Client: How does a small protein grip an exposed strand edge, where backbone groups need hydrogen-bond partners and greasy side chains lie among charged ones? That is the problem on this universal stress protein from Actinocrinis.

The target sequence is: MTYGPAPIVVGVDGTEASMAALHWAAGEAEAHGAPLIAVHVTDPRGRRGAPYAGRGVYVPTEAQALDEEARVERMIAQSGLEHVKRVFDVGVPSQVLVRFAIGARMLVLGHADNHRRREGEGPYQGPALGSIARACVASATCPVVVVPVPARLPAARERRPEPRHVPVVQHSPMVGARMIYPNRRPVPMAHG

The starting minibinder is: MRFFSDLEAFERELREEFSGRELERLLEIAREAARRGAVFAVAYPNGDFVYYSKDPEYADLFA

Backbone model:
Amino acid sequence: MTYGPAPIVVGVDGTEASMAALHWAAGEAEAHGAPLIAVHVTDPRGRRGAPYAGRGVYVPTEAQALDEEARVERMIAQSGLEHVKRVFDVGVPSQVLVRFAIGARMLVLGHADNHRRREGEGPYQGPALGSIARACVASATCPVVVVPVPARLPAARERRPEPRHVPVVQHSPMVGARMIYPNRRPVPMAHG
Amino acid sequence: MRFFSDLEAFERELREEFSGRELERLLEIAREAARRGAVFAVAYPNGDFVYYSKDPEYADLFA
Repeated sequence: MTYGPAPIVVGVDGTEASMAALHWAAGEAEAHGAPLIAVHVTDPRGRRGAPYAGRGVYVPTEAQALDEEARVERMIAQSGLEHVKRVFDVGVPSQVLVRFAIGARMLVLGHADNHRRREGEGPYQGPALGSIARACVASATCPVVVVPVPARLPAARERRPEPRHVPVVQHSPMVGARMIYPNRRPVPMAHG
Repeated sequence: MRFFSDLEAFERELREEFSGRELERLLEIAREAARRGAVFAVAYPNGDFVYYSKDPEYADLFA
């Protein structure tokens, strides 16, 4: 890139695993002077329904996306990181993530390693690497880094008197995809 | 797919398949994954991939 360093793209969903991925990606972005772009994808097929919603009950994608966006924004606020660009889109998560990672230095994803949370006992208790990360590795045009969350992360980070920031800190406007309402079909982006 | 826990072996694998600036970038990421504790995956054009972690406990992460 002759006019700026390639960005680092991190997939986020508000979980502890995506928080770990966000911090790992932030360290890399700082080290390379690269933009950090946090991408969250709302997958309308992935909802399991609210507790009150039975099978076949339609939950509007806009409402789902707003709830997920709020969760992600809270996670970014809790991270204390500045200069995190946000992208919120609707679609198939691996396809959207790979599309935004075109030209990126790397795509960073989190993974909760449930196998290790069981102290190595008995039958498998959680899924292997999620289908999203596996699909991203298969189709991404940039390197993919997966940050696993071990069962016993050290609580080595002492709490420092760090300023608490407003959740959204952007110098440039967010560009690219926006929330897409479910009554408009999302346009699949090119895969690399 | 193939797992590597030895960074030098992973770097040799990458040198067989990549060259130039692309190889240099991949080697840099591999070294950061070793230093900072992550799993680094690289796909080949045929859809197969190789991956590295310094921690052999992640050998089945993509299984």

Consultant: Its second strand pairs with target V144 and V146, while a helix and the tail cover the flanks. All structures and binding effects here come from evaluating computer models, not from measurement.

Client: What about E28Q+L61H in the binder? Helix residue E28 forms a salt bridge with target R105 and touches H32; tail residue L61 rests on target H111, L129 and V146.

Consultant: Predicted affinity is far lower, and no reliable binding mode emerges. Polar histidine may suit that largely greasy patch poorly, though either mutation could be responsible.

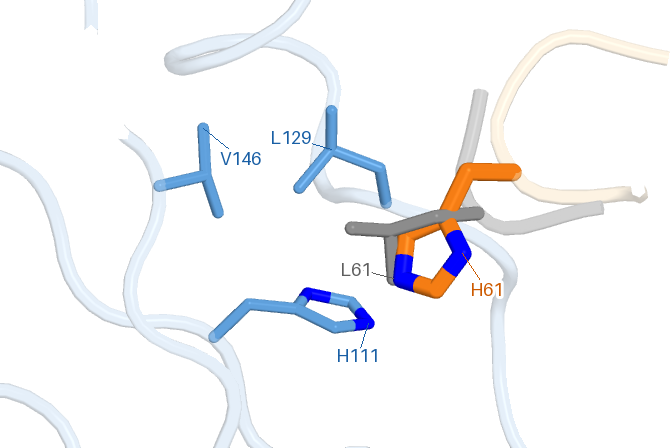
L61H overlaid on the earlier pose near target H111, L129 and V146, with the old side chain gray, the new one orange and target residues blue. Here and below, any dashes link polar atoms that lie close in one sampled model; the description keeps to bonds found in a majority of the models.

Client: And E28Q+E57K? The same salt bridge is at stake, while loop residue E57 has no lasting target contact.

Consultant: This is a predicted gain, and the mutant becomes the incumbent. Q28 hydrogen-bonds to target R105, K57 forms a salt bridge with target D113, and binder Y58 also hydrogen-bonds to D113. The charge reversal plausibly helps, but shares the credit. Since Q28 is tolerated here, L61H looks like the earlier problem.

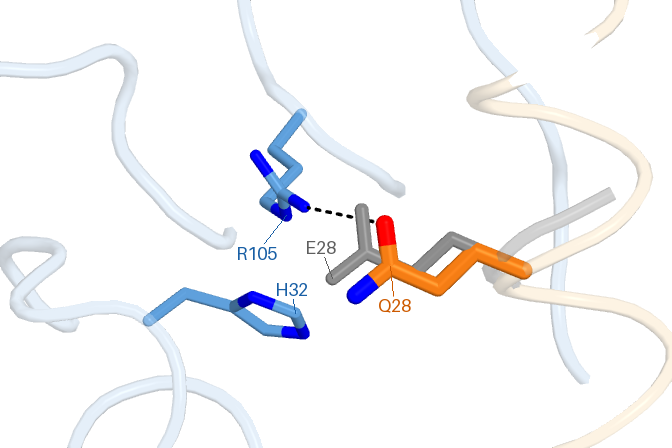
E28Q beside target H32 and R105.

Client: Take A38Y+L61F. Loop residue A38 lies against target W24, and L61 against target H111 and V146.

Consultant: It underperforms the incumbent badly in silico, with no dependable pose. Either aromatic ring might crowd a space fitted to a smaller side chain.

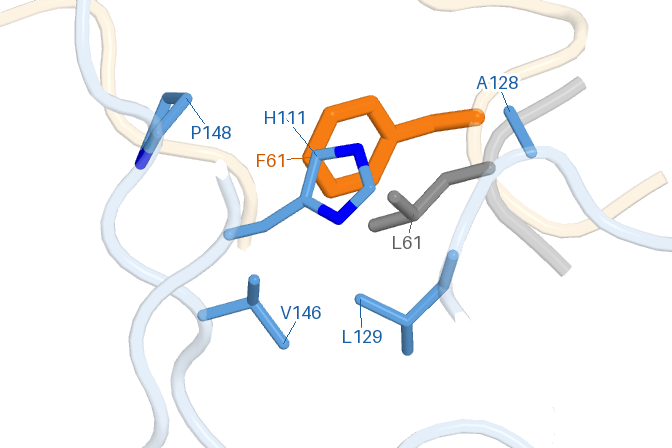
L61F among target H111, A128, L129, V146 and P148.

Client: How does R25I+F62L fare? Helix residue R25 leans on target R105. Tail residue F62 covers target A133, R134 and V137, and makes a backbone hydrogen bond to R134.

Consultant: Predicted binding is sharply reduced, and the placement is uncertain. Losing the long arginine, the broad ring or both could be the cause.

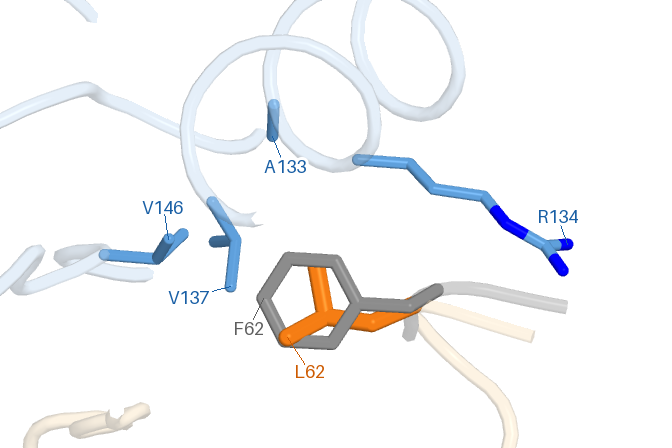
F62L overlaid on the earlier pose near target A133, R134, V137 and V146.

Client: What of R36Q+V39I? Helix residue R36 lies on target W24, hydrogen-bonds to its backbone and forms a salt bridge with target E28. Strand residue V39 pairs backbones with target V146.

Consultant: The predicted effect is strongly negative. Q36 still touches and hydrogen-bonds to W24, but the salt bridge is gone. I39 keeps the pairing and adds packing on V146, which binder L61 leaves. The missing positive charge is a plausible cause.

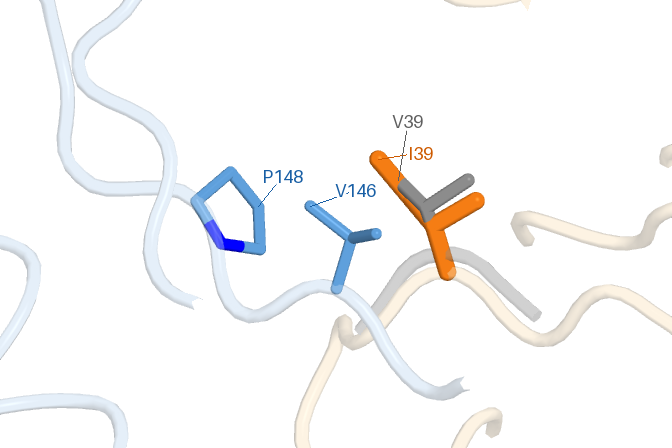
V39I beside target V146 and P148.

Client: Consider R25D+A41M. R25 touches target R105, while strand residue A41 sits on target V137 and pairs with the backbone of V144.

Consultant: A large predicted loss follows. D25 hardly reaches R105, despite their opposite charges. M41 keeps its contacts and extends to target V146, but the binder shifts, with L61 leaving V146 and F62 leaving target V137. Methionine may be displacing the tail.

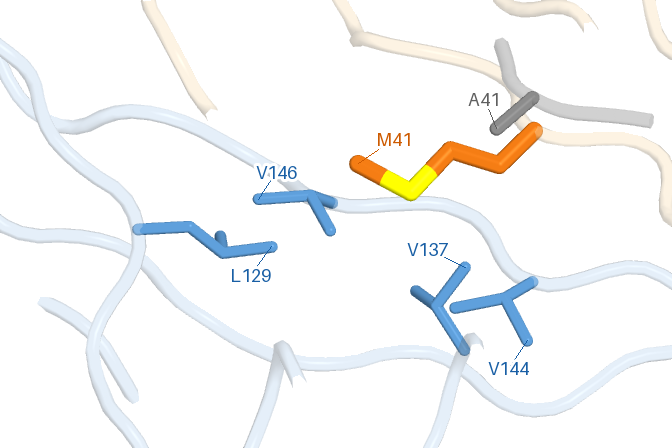
A41M among target L129, V137, V144 and V146.

Client: What does A43V do? This strand alanine only grazes target V137.

Consultant: Predicted affinity is much lower. V43 finds no stable contact and the binder moves, breaking the bond from Q28 to target R105 and lifting L61 off target H111 and V146. Valine's branched shape perhaps fits poorly here.

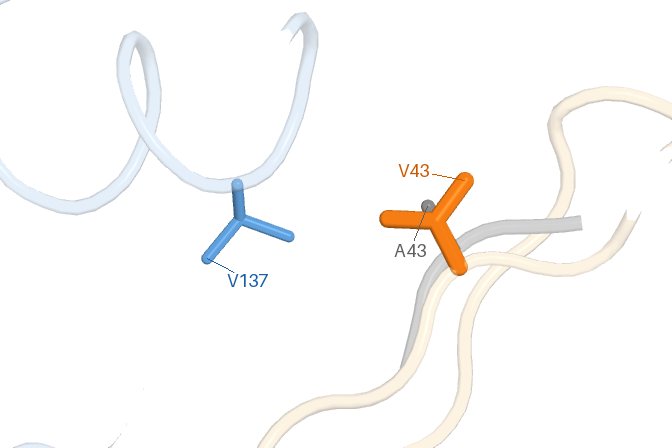
A43V near target V137.

Client: And F40G+K57E? Strand residue F40 rests on target P143, and K57 pairs with target D113.

Consultant: Predicted binding is greatly reduced, without a trustworthy pose. The starting design docked with E57, so I suspect glycine more: it removes the packing and tends to destabilize strands. Neither change is isolated, though.

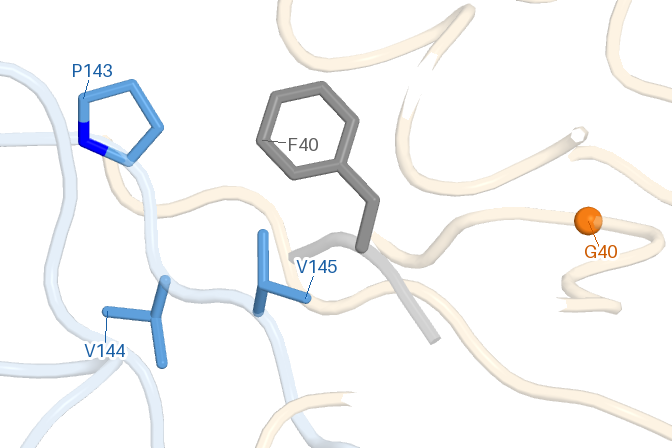
F40G overlaid on the earlier pose near target P143, V144 and V145.

Client: What does A43P do to that alanine at the edge of target V137?

Consultant: The predicted effect is strongly positive, making this the new incumbent. P43 nestles against target C142, and binder F40 gains contact with target V145, although binder R25 lies close to the like charge of target R105. Proline's ring may fit the target loop and fix the local backbone in a way valine cannot.

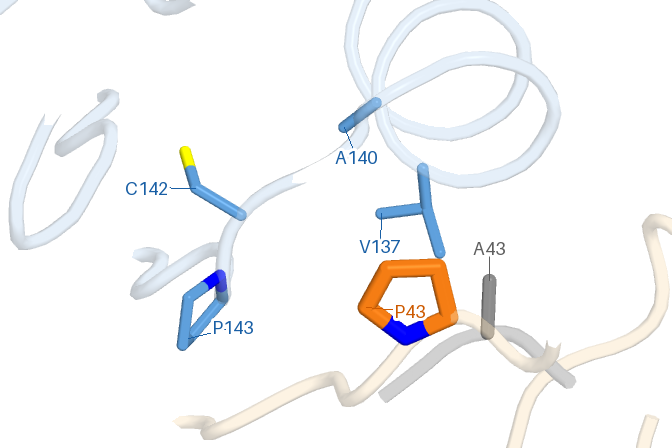
A43P among target V137, A140, C142 and P143.

Client: How about L26V+V39I? Helix residue L26 contacts target P143, and V39 pairs with target V146.

Consultant: It outperforms the incumbent in silico, and both mutations are kept. V26 only brushes P143, while I39 retains the pairing and packs against target V146 and P148. Binder Q28 also settles on target H32. The longer isoleucine may fill space, though its contribution is not separable. Its success here makes R36Q the likelier culprit in R36Q+V39I.

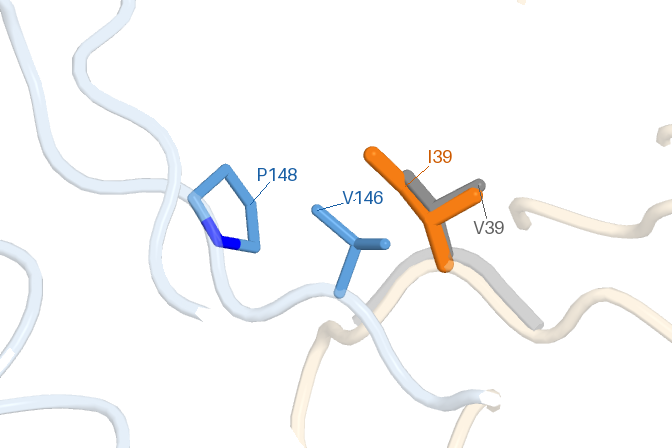
V39I next to target V146 and P148.

Client: What happens with Y44I? That strand tyrosine makes no persistent target contact.

Consultant: Predicted affinity is essentially unchanged, so the incumbent stays. Isoleucine makes none either, suggesting that this position contributes little to the interface.

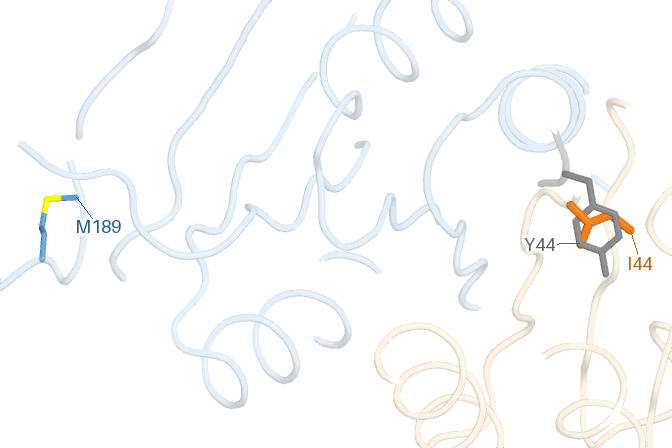
Y44I shown with target M189.

Client: And F62L alone? F62 covers target R134 and V137, with its backbone bond to R134.

Consultant: That gives a predicted loss. L62 scarcely touches R134, and the binder shifts. Its F49 and Y58 find new partners, but Q28 loses its bond to target R105, and R36 its salt bridge to target E28. The ring seems to help hold the whole binder in position.

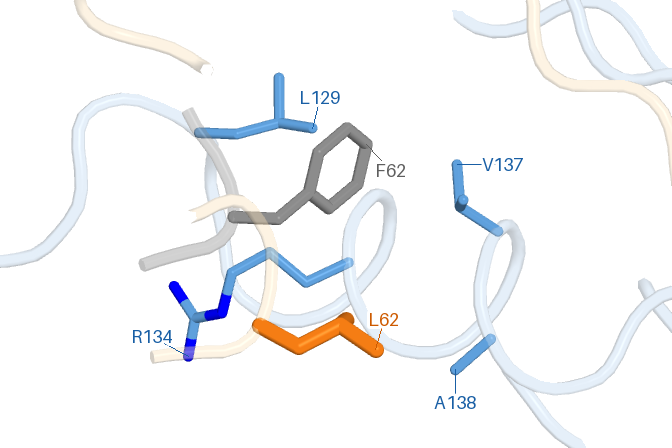
F62L among target L129, R134, V137 and A138.

Client: What about R25Q+A33D? R25 lies along target R105, and helix residue A33 just brushes target W24.

Consultant: Predicted affinity is far lower, and no convincing pose is found. Aspartate may be unwelcome beside that tryptophan and the acidic target E28. Every R25 replacement has also fared badly, but always with another mutation.

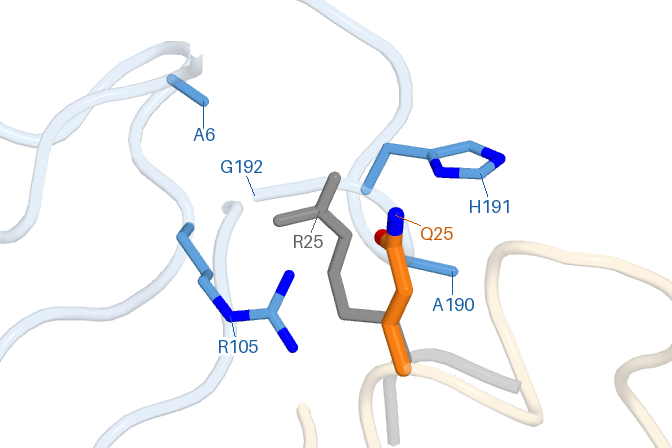
R25Q overlaid on the earlier pose, with target R105, A6 and H191 among the residues drawn.

Client: Consider A41N+F62L. A41 touches target V137 and pairs with V144; F62 holds target R134 and V137.

Consultant: This mutant underperforms by a wide margin in silico. Yet N41 keeps its contacts and adds packing and a hydrogen bond at V144, while L62 retains the R134 bond and touches target L129 and V137. The contacts don't explain the drop, though burying a polar amide could add to the cost of F62L.

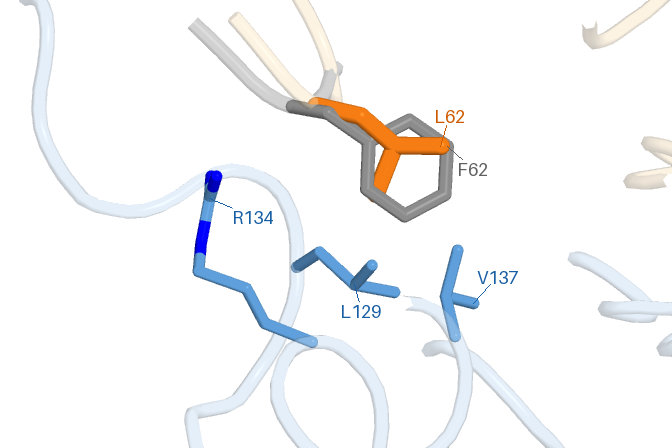
F62L beside target L129, R134 and V137.

Client: What does F40L do? F40 lies across target P143 and V145.

Consultant: The predicted effect is about neutral, and the incumbent is retained. L40 makes only light contact with target P143, V144 and V145, so a sizeable nonpolar side chain may suffice without a ring.

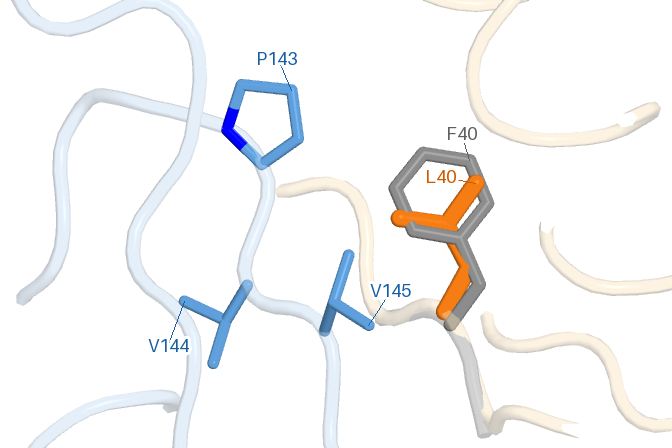
F40L near target P143, V144 and V145.

Client: Which design comes out best overall?

Consultant: The one carrying L26V+E28Q+V39I+A43P+E57K. Its predicted affinity is far higher than the starting design's, and its interface is confidently modelled.

Its sequence is: MRFFSDLEAFERELREEFSGRELERVLQIAREAARRGAIFAVPYPNGDFVYYSKDPKYADLFA

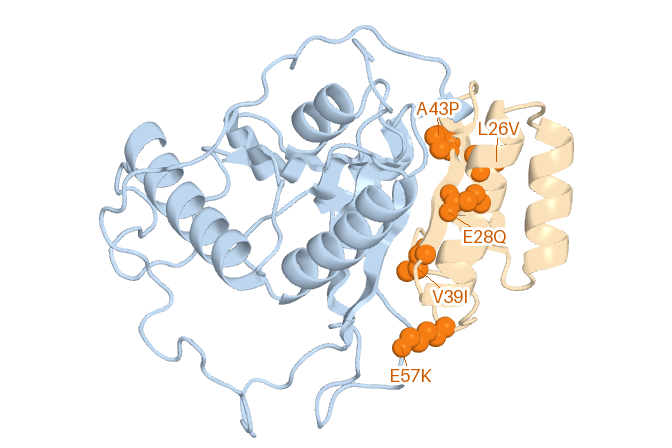
The final complex, with the target pale blue, the binder pale orange and the changed side chains as orange spheres.

Client: So what does this target want from a binder?

Consultant: The predictions favor a strand whose positions 39 and 41 pair backbones with target V146 and V144, dressed with well-fitted nonpolar side chains. That means isoleucine at 39, phenylalanine or leucine at 40, a small alanine at 41, and proline at 43 against target A140 and C142. Proline has the clearest individual support for a gain.

On the flanks, they favor binder I29 on target M106 and P143, A38 on target W24, and an aromatic F62 over target R134 and V137. Polar partners complete the site: binder Q28 for target H32 and R105, R36 for target E28, and K57 and Y58 for target D113.

They disfavor valine at binder position 43 and leucine at 62. Less certainly, because the evidence comes from paired mutations, they argue against replacing R25, R36 or L61, enlarging A38 or A41, and placing aspartate at 33 or glycine at 40.